Antibody variants against the ribonuclease P protein component

The target was the protein component of ribonuclease P: MSDPAPDNLRFPKEARLRAKSDFDLVFSDKRTAADHRLVVHGRPHAGAARLGLVVSRKVGGAVTRNRWKRLLREAFRLERHGLPALDLVCIPRPKARPDLAELRRSLRELSARIARQWDPTA

The starting antibody Fv, with each chain numbered sequentially and its residues prefixed H: for heavy or L: for light, was: VH: QVQLVQSGAEVKKPGASVKVSCKASGYTFTVHAMHWVRQAPGQGLEWMGYILPFRNYTKYNEKFRGKATMTSDTSASTAYMELSSLRSDDTAVYYCARVSPTRRVAEYWGQGTTVTVSS VL: DIVMTQSPSTLSASVGDRVTITCKASQDIEIYLAWYQQKPGKAPKLLISDASNLQSGVPSRFSGSGSGTEFTLTISSLQPDDFATYFCQQHYDYPFTFGQGTKLEIK

Predicted complex (target, then binder):
Amino acid sequence: MSDPAPDNLRFPKEARLRAKSDFDLVFSDKRTAADHRLVVHGRPHAGAARLGLVVSRKVGGAVTRNRWKRLLREAFRLERHGLPALDLVCIPRPKARPDLAELRRSLRELSARIARQWDPTA
Amino acid sequence: QVQLVQSGAEVKKPGASVKVSCKASGYTFTVHAMHWVRQAPGQGLEWMGYILPFRNYTKYNEKFRGKATMTSDTSASTAYMELSSLRSDDTAVYYCARVSPTRRVAEYWGQGTTVTVSS
Amino acid sequence: DIVMTQSPSTLSASVGDRVTITCKASQDIEIYLAWYQQKPGKAPKLLISDASNLQSGVPSRFSGSGSGTEFTLTISSLQPDDFATYFCQQHYDYPFTFGQGTKLEIK
């Protein structure tokens, strides 16, 4: 929902992972974490987090897939200032139900696990 | 153990340039951003920008765009910052710092490089 | 840019004193504030991240609190090693910005 909140809560276009080559790089490293809602792949890139989505037809029809995308983007927008500086590709699991609060927790926890795989001194 | 070792002090005349080096060890150089911070005499700290060596991706504080150029040499695990067209108000200590990707804070710092610009 | 304002600029105190340093942000930065200690001729040392998260190896007499726009660093019982300059830094958004510093001096 658009809100007159400060500019720092916006989801800038540079926070989107868009190029196929960037997705391929993230997948090639095989650094993953998962819970019952999401499988997340992650790879260091710039000094801030970026989000890519892969939403399979296995999660449901177009309406269900669009709801997943909307809620994941919103969860990311709300969390992004605290997320590790990783390119994150999020893949919803087929039997999960999307919920904003739970997705925010999943993003925080799964990204932190991936960041430790890349930099255990962190 | 992470170490950042910077090049030695420099004395320069106005209009010259200087290139400060920061050699990293104890971690995977290419996948962690190297940040640069300056401290003018008796003053606070100022974030200048960072470089991620893997893709030579840079982000500059706009105050230093055109003044500072950040590069890296991955084969030497060394980051560089070049300052051009030096003026007396560029006199400062320049630090490199490795910023934690998880919390985006500077956990490891170089010892600093003093750059003095005097006529 | 997010402006960080520290107070006081200078603080005189004695060993054993409880001291508090305040940092104010020009906008809501949630909890993403760090504190650094710097001694003369040395690089800054990270003390606290995420407003209250104490770095490993930092004595427990240091604590941080706050969220939103107002944050504090507290030293519960000042030791001789604690006389230094302290900086806050927001790590919420780029460009990262620091407070102007607080010099903690022996009375």
């Amino acid at each position: 929902m658009s809100d007159p909140a400060p500019d720092n809560l916006r989801f800038p276009k540079e926070a989107r992972l868009r190029a196929k080559s960037d997705f391929d790089l993230v997948f090639s490293d095989k650094r993953t974490a998962a819970d019952h809602r999401l499988v997340v792949h992650g790879r260091p890139h710039a000094g801030a987090a970026r989000l890519g989505l892969v939403v399979s037809r296995k999660v449901g029809g177009a309406v269900t897939r669009n709801r997943w995308k909307r809620l994941l983007r919103e969860a990311f927008r709300l969390e992004r200032h605290g997320l590790p500086a990783l390119d994150l590709v999020c893949i919803p699991r087929p039997k999960a139900r999307p919920d904003l609060a739970e997705l925010r927790r999943s993003l925080r926890e799964l990204s932190a696990r991936i960041a430790r795989q890349w930099d255990p001194t962190a | 153990q992470v170490q950042l070792v910077q090049s030695g002090a420099e004395v320069k005349k106005p209009g010259a340039s200087v290139k400060v080096s920061c050699k990293a060890s104890g971690y995977t150089f290419t996948v962690h951003a190297m940040h640069w911070v300056r401290q003018a005499p008796g003053q606070g700290l100022e974030w200048m920008g960072y470089i991620l060596p893997f893709r030579n991706y840079t982000k500059y504080n706009e105050k230093f765009r055109g003044k500072a150029t950040m590069t890296s040499d991955t084969s030497a695990s060394t980051a560089y910052m070049e300052l051009s067209s030096l003026r007396s108000d560029d006199t400062a200590v320049y630090y490199c710092a490795r910023v934690s990707p998880t919390r985006r804070v500077a956990e490891y710092w170089g010892q600093g490089t003093t750059v003095t610009v005097s006529s | 840019d997010i402006v960080m304002t520290q107070s006081p600029s200078t603080l005189s105190a004695s060993v054993g004193d409880r001291v508090t340093i305040t940092c104010k942000a020009s906008q809501d930065i949630e909890i993403y504030l760090a504190w650094y200690q710097q001694k003369p001729g040395k690089a800054p040392k990270l003390l606290i991240s995420d407003a209250s998260n104490l770095q490993s190896g930092v004595p427990s007499r240091f604590s941080g609190s706050g969220s939103g726009t107002e944050f504090t660093l507290t030293i519960s019982s000042l030791q001789p090693d604690d006389f230094a300059t302290y900086f806050c830094q927001q790590h919420y958004d780029y460009p990262f910005t620091f407070g102007q510093g607080t010099k903690l001096e022996i009375k």

All structures and outcomes here came from predictions of the interface, and none was checked by experiment.

Round 1. The first swap, H:F54Y in CDR-H2, left the modelled interface about as good as before. H:Phe54 had rested against target Arg43, and tyrosine did the same. A hydrogen bond appeared elsewhere, between L:Tyr92 and target His81, but the added hydroxyl brought no net advantage. The starting design remained the incumbent.

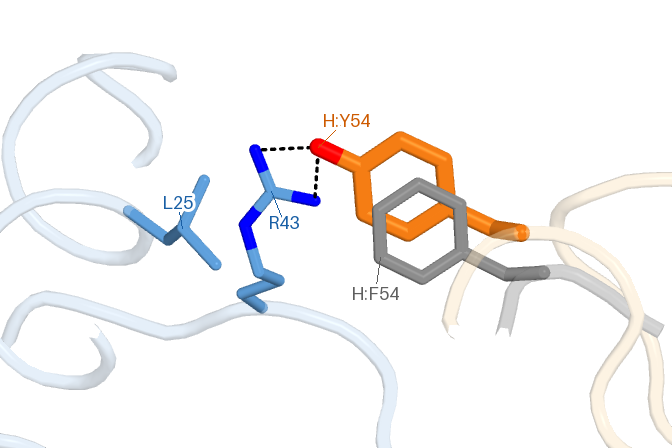
The H:F54Y swap is shown near target Leu25 and Arg43, with the old side chain in gray, the new one in orange and target residues in blue. Only one of the repeated predictions is pictured each time, with dashes for its possible hydrogen bonds; only those that persist from model to model count as bonds in the text.

Round 2. L:D93Q, in CDR-L3, was predicted to weaken binding. L:Asp93 had lain against target His81, while the glutamine variant could not be placed reliably on the target. The short, negatively charged side chain may have suited that histidine better, though there were no dependable new contacts to compare. Aspartate stayed.

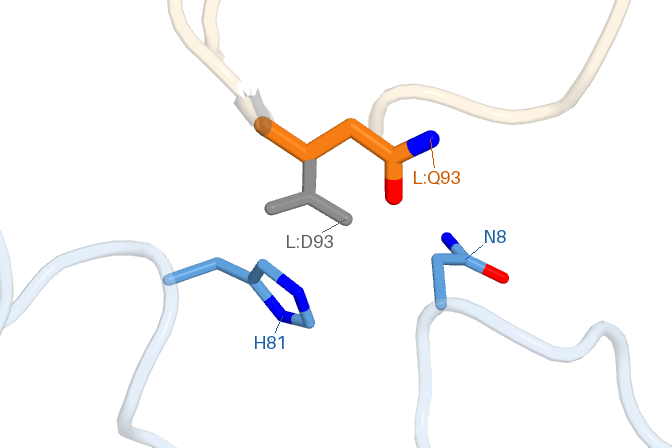
L:D93Q is overlaid on the earlier design's pose, beside target Asn8 and His81.

Round 3. Back in CDR-H2, H:F54V had a negative predicted effect. Phenylalanine had reached target Arg43, but with valine the arrangement of the complex became uncertain. Valine is short and branches close to the backbone, so it may have lacked the reach or shape for this site. The swap was dropped.

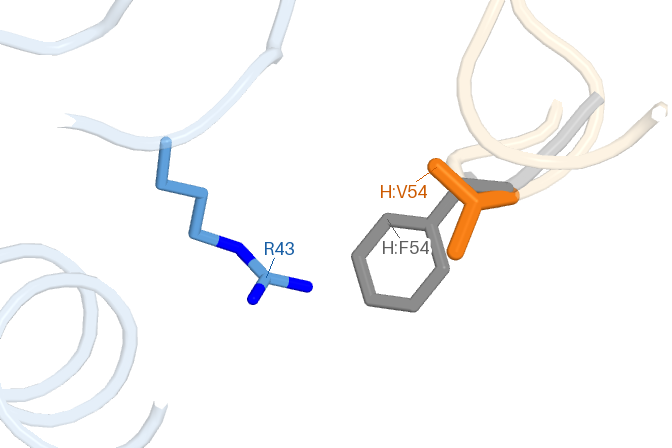
H:F54V is superimposed on the earlier design's pose, next to target Arg43.

Round 4. With H:H32Y in CDR-H1, the modelled interface deteriorated. H:His32 had both touched target Asp119 and formed a hydrogen bond with it, whereas the variant gave no trustworthy binding geometry. Tyrosine can also donate a hydrogen bond, but its greater length may have been a poor match for this spacing. Histidine was retained.

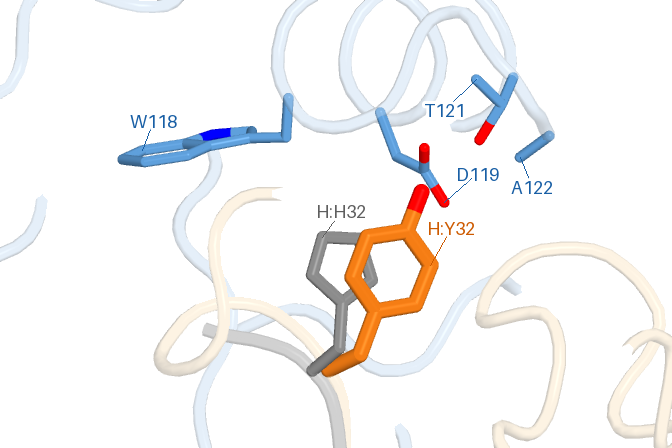
H:H32Y is laid over the earlier design's pose, with target Trp118, Asp119, Thr121 and Ala122.

Round 5. H:Y57V, in CDR-H2, was predicted to strengthen binding. H:Tyr57 had contacted target Ala46, and the smaller valine kept that contact while also meeting His45. A compact nonpolar side chain apparently fitted this target loop more closely than a long aromatic one. This variant became the incumbent.

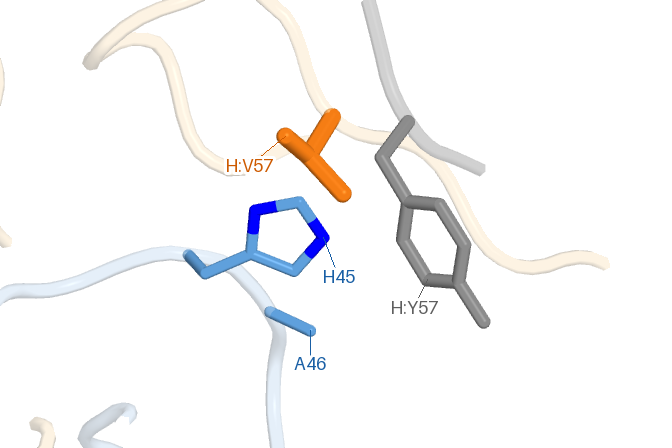
H:Y57V appears alongside target His45 and Ala46.

Round 6. For L:F96W in CDR-L3, the predicted effect was neutral. Neither L:Phe96 nor the larger tryptophan made lasting contact with the target, which probably explained the indifference. L:Tyr92 picked up a contact with target Asn8, without overall benefit, and the incumbent stood.

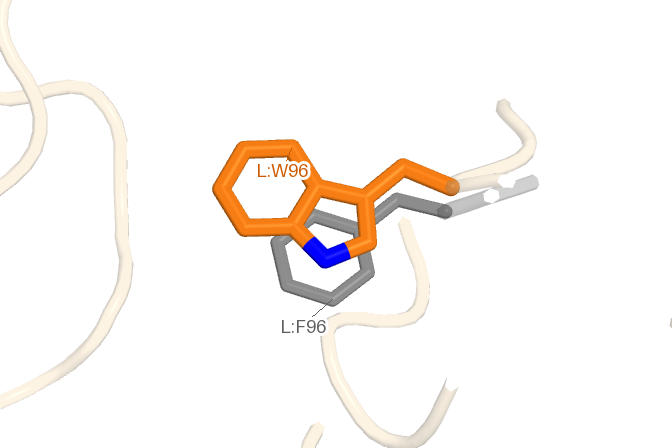
L:F96W is shown with no target residue near enough to be drawn.

Round 7. H:P101M changed CDR-H3, and the modelled interface improved greatly. H:Pro101 had formed a main-chain hydrogen bond with the backbone of target Ala85. Methionine preserved that bond and added side-chain packing against target Leu86, in a loop, and Ala115 and Trp118, in a helix. Its long, flexible, nonpolar side chain probably covered hydrophobic surface that the proline ring could not reach. The swap joined H:Y57V in the new incumbent.

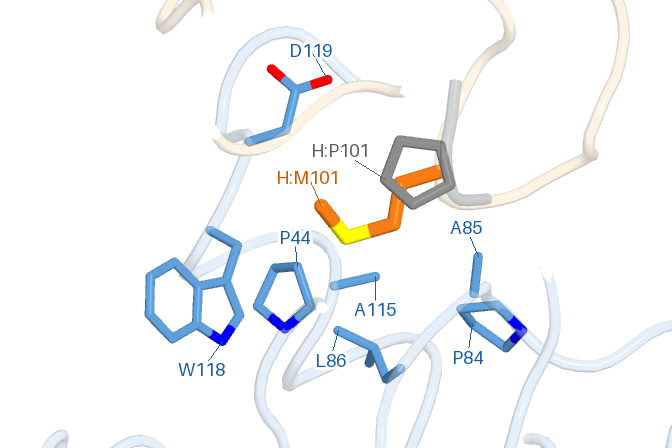
H:P101M is shown among target residues including Ala85, Leu86, Ala115 and Trp118.

Round 8. H:V57S was predicted to destabilize the complex. Where H:Val57 had nestled against target His45 and Ala46, serine made no persistent contact, suggesting that a small residue here also needed nonpolar surface. H:Leu52 lost target Pro44, although H:Met101 gained it. H:Arg104 lost its hydrogen bond to the backbone of target Gly47, and that of L:Tyr94 shifted from Gly47 to Ala46. Valine was kept.

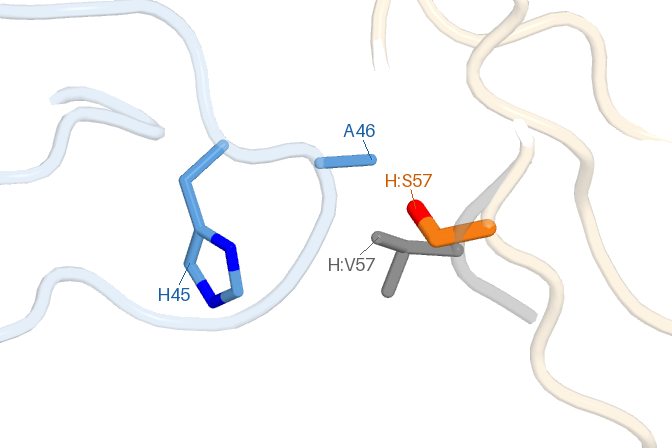
H:V57S is seen next to target His45 and Ala46.

Round 9. H:R55E reversed a charge in CDR-H2, and the predicted effect was strongly negative. H:Arg55 had made a salt bridge with target Asp22, leaned on Leu25 and hydrogen-bonded to His45. Glutamate exchanged these for a salt bridge with target Arg43, while H:Val57 also lost touch with His45. The new ion pair seemingly could not replace the mix of polar and nonpolar contacts that the long arginine had offered. The incumbent was unchanged.

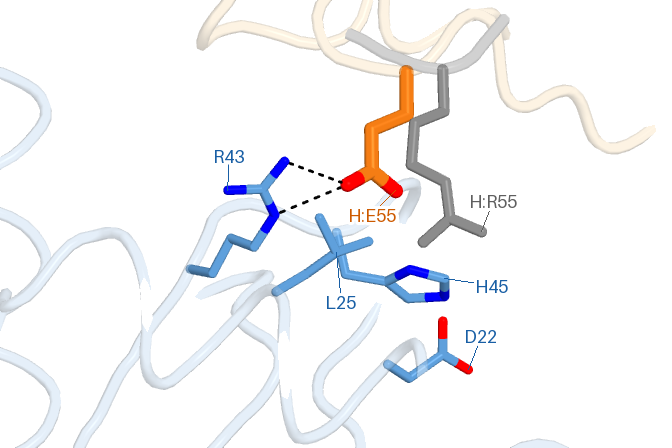
H:R55E is drawn with target Asp22, Leu25, Arg43 and His45.

Round 10. After L:Y94E in CDR-L3, the modelled interface deteriorated. L:Tyr94 had covered target Gly47 and hydrogen-bonded to its backbone, but glutamate only grazed it. Glycine leaves the main chain exposed, which plausibly suited a flat ring bearing a hydroxyl. H:Val57 also lost its contacts with target His45 and Ala46, and H:Arg104 its bond to Gly47. New contacts elsewhere with target Pro44, His81 and Gly82 did not compensate, so tyrosine stayed.

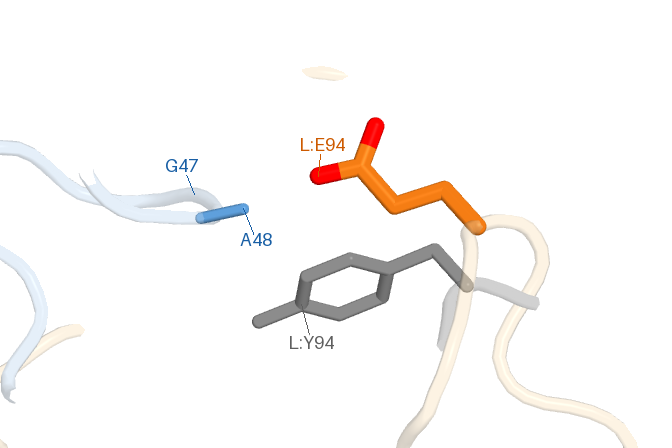
L:Y94E is shown beside target Gly47 and Ala48.

Round 11. H:F54L, in CDR-H2, was predicted to stabilize the complex. Phenylalanine had pressed against target Arg43, whereas leucine only brushed Arg43 and Pro44, so the contacts did not explain the gain. Perhaps leucine kept enough reach while being easier to accommodate than a ring. That would fit the tyrosine and valine results, although those came from an earlier incumbent. The swap was carried forward with H:Y57V and H:P101M.

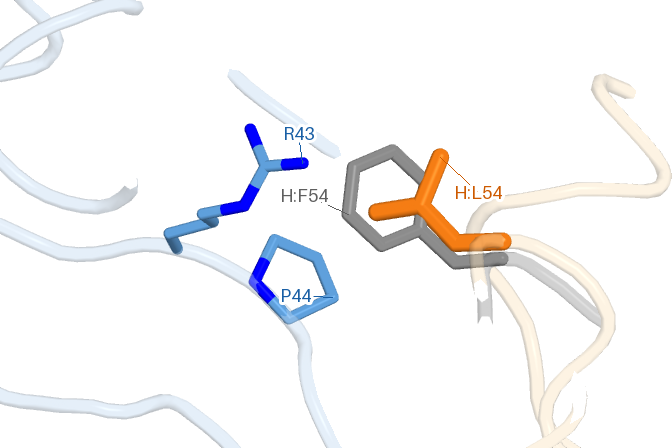
H:F54L appears with target Arg43 and Pro44.

Round 12. The nearby swap H:L52I left predicted binding essentially unchanged. H:Leu52 had spanned target Pro44, His45 and Ala46, while isoleucine held only Ala46. Contacts also disappeared between H:Tyr50 and target Ala46, H:Met101 and Trp118, and L:Asp93 and His81. In return, H:Thr28 met target Asp119 through packing and a backbone hydrogen bond, and H:His32 reached Ala122. Gains and losses may have cancelled, and the incumbent kept leucine.

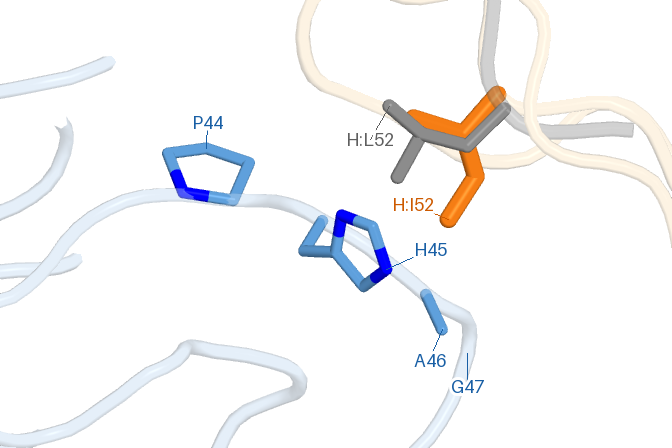
H:L52I is shown along target Pro44, His45, Ala46 and Gly47.

Round 13. L:Y92S, in CDR-L3, was predicted to weaken binding sharply. L:Tyr92 had sat against target His81, which serine scarcely reached. Across the interface, H:Arg55 lost target Leu25 and H:Val57 lost His45 and Ala46, although CDR-H1 gained contacts with target Asp119 and Ala122. The aromatic ring may therefore have helped to seat the whole antibody as well as covering the histidine. The swap was discarded.

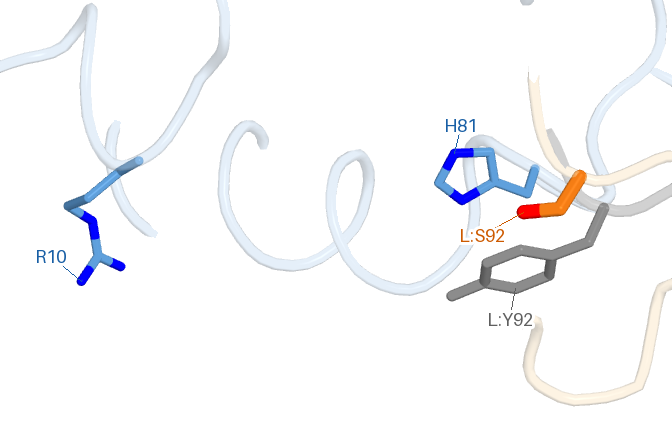
L:Y92S is drawn near target Arg10 and His81.

Round 14. With H:M101D in CDR-H3, the modelled interface deteriorated severely. Methionine had engaged target Leu86, Ala115 and Trp118 beside its backbone bond to Ala85, but no reliable placement emerged for the aspartate variant. A short, charged side chain would probably cover little of this nonpolar patch and be costly to strip of water. Methionine remained.

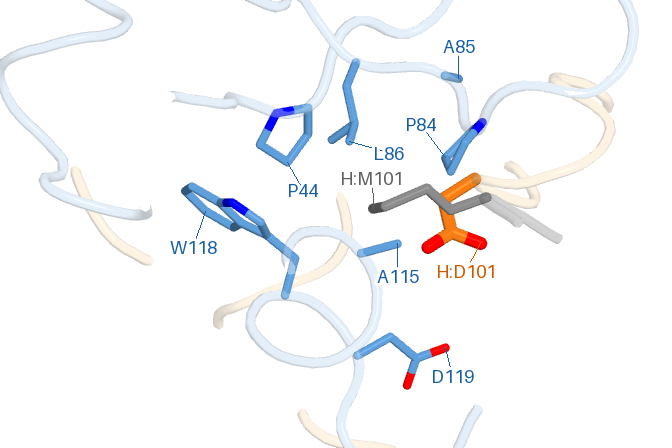
H:M101D is overlaid on the earlier design's pose, among target residues including Ala85, Leu86, Ala115 and Trp118.

The best design overall was the incumbent from round 11, which carried H:F54L, H:Y57V and H:P101M. Its interface was confidently modelled and ranked far above that of the start. Its sequence was: VH: QVQLVQSGAEVKKPGASVKVSCKASGYTFTVHAMHWVRQAPGQGLEWMGYILPLRNVTKYNEKFRGKATMTSDTSASTAYMELSSLRSDDTAVYYCARVSMTRRVAEYWGQGTTVTVSS VL: DIVMTQSPSTLSASVGDRVTITCKASQDIEIYLAWYQQKPGKAPKLLISDASNLQSGVPSRFSGSGSGTEFTLTISSLQPDDFATYFCQQHYDYPFTFGQGTKLEIK

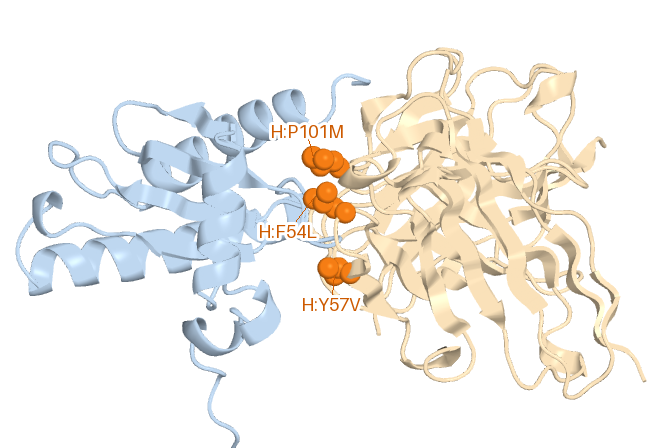
The whole final complex is shown with the target in pale blue, the binder in pale orange and the side chains that differ from the start as orange spheres.

What did this target want from a binder? Above all, the predictions favored a long hydrophobic side chain, H:Met101, against target Leu86, Ala115 and Trp118, with the backbone bond to Ala85 intact. Along target Arg43 to Ala46 they favored aliphatic residues: compact H:Val57, medium-sized H:Leu54, and either leucine or isoleucine at H:52. They also favored the aromatic L:Tyr92 and L:Tyr94 at target His81 and Gly47, respectively, and keeping L:Asp93 beside His81 and H:His32 beside Asp119. H:Arg55 was much preferred to glutamate, though in the final model it retained only its packing against target Leu25.

The changes to avoid, on these predictions, were chiefly an acidic residue at H:55 or H:101 and serine in place of the ring at L:92. Glutamate at L:94, glutamine at L:93, serine at H:57, valine at H:54 and tyrosine at H:32 were also unfavorable, while larger aromatics at H:54 and L:96 offered no predicted gain.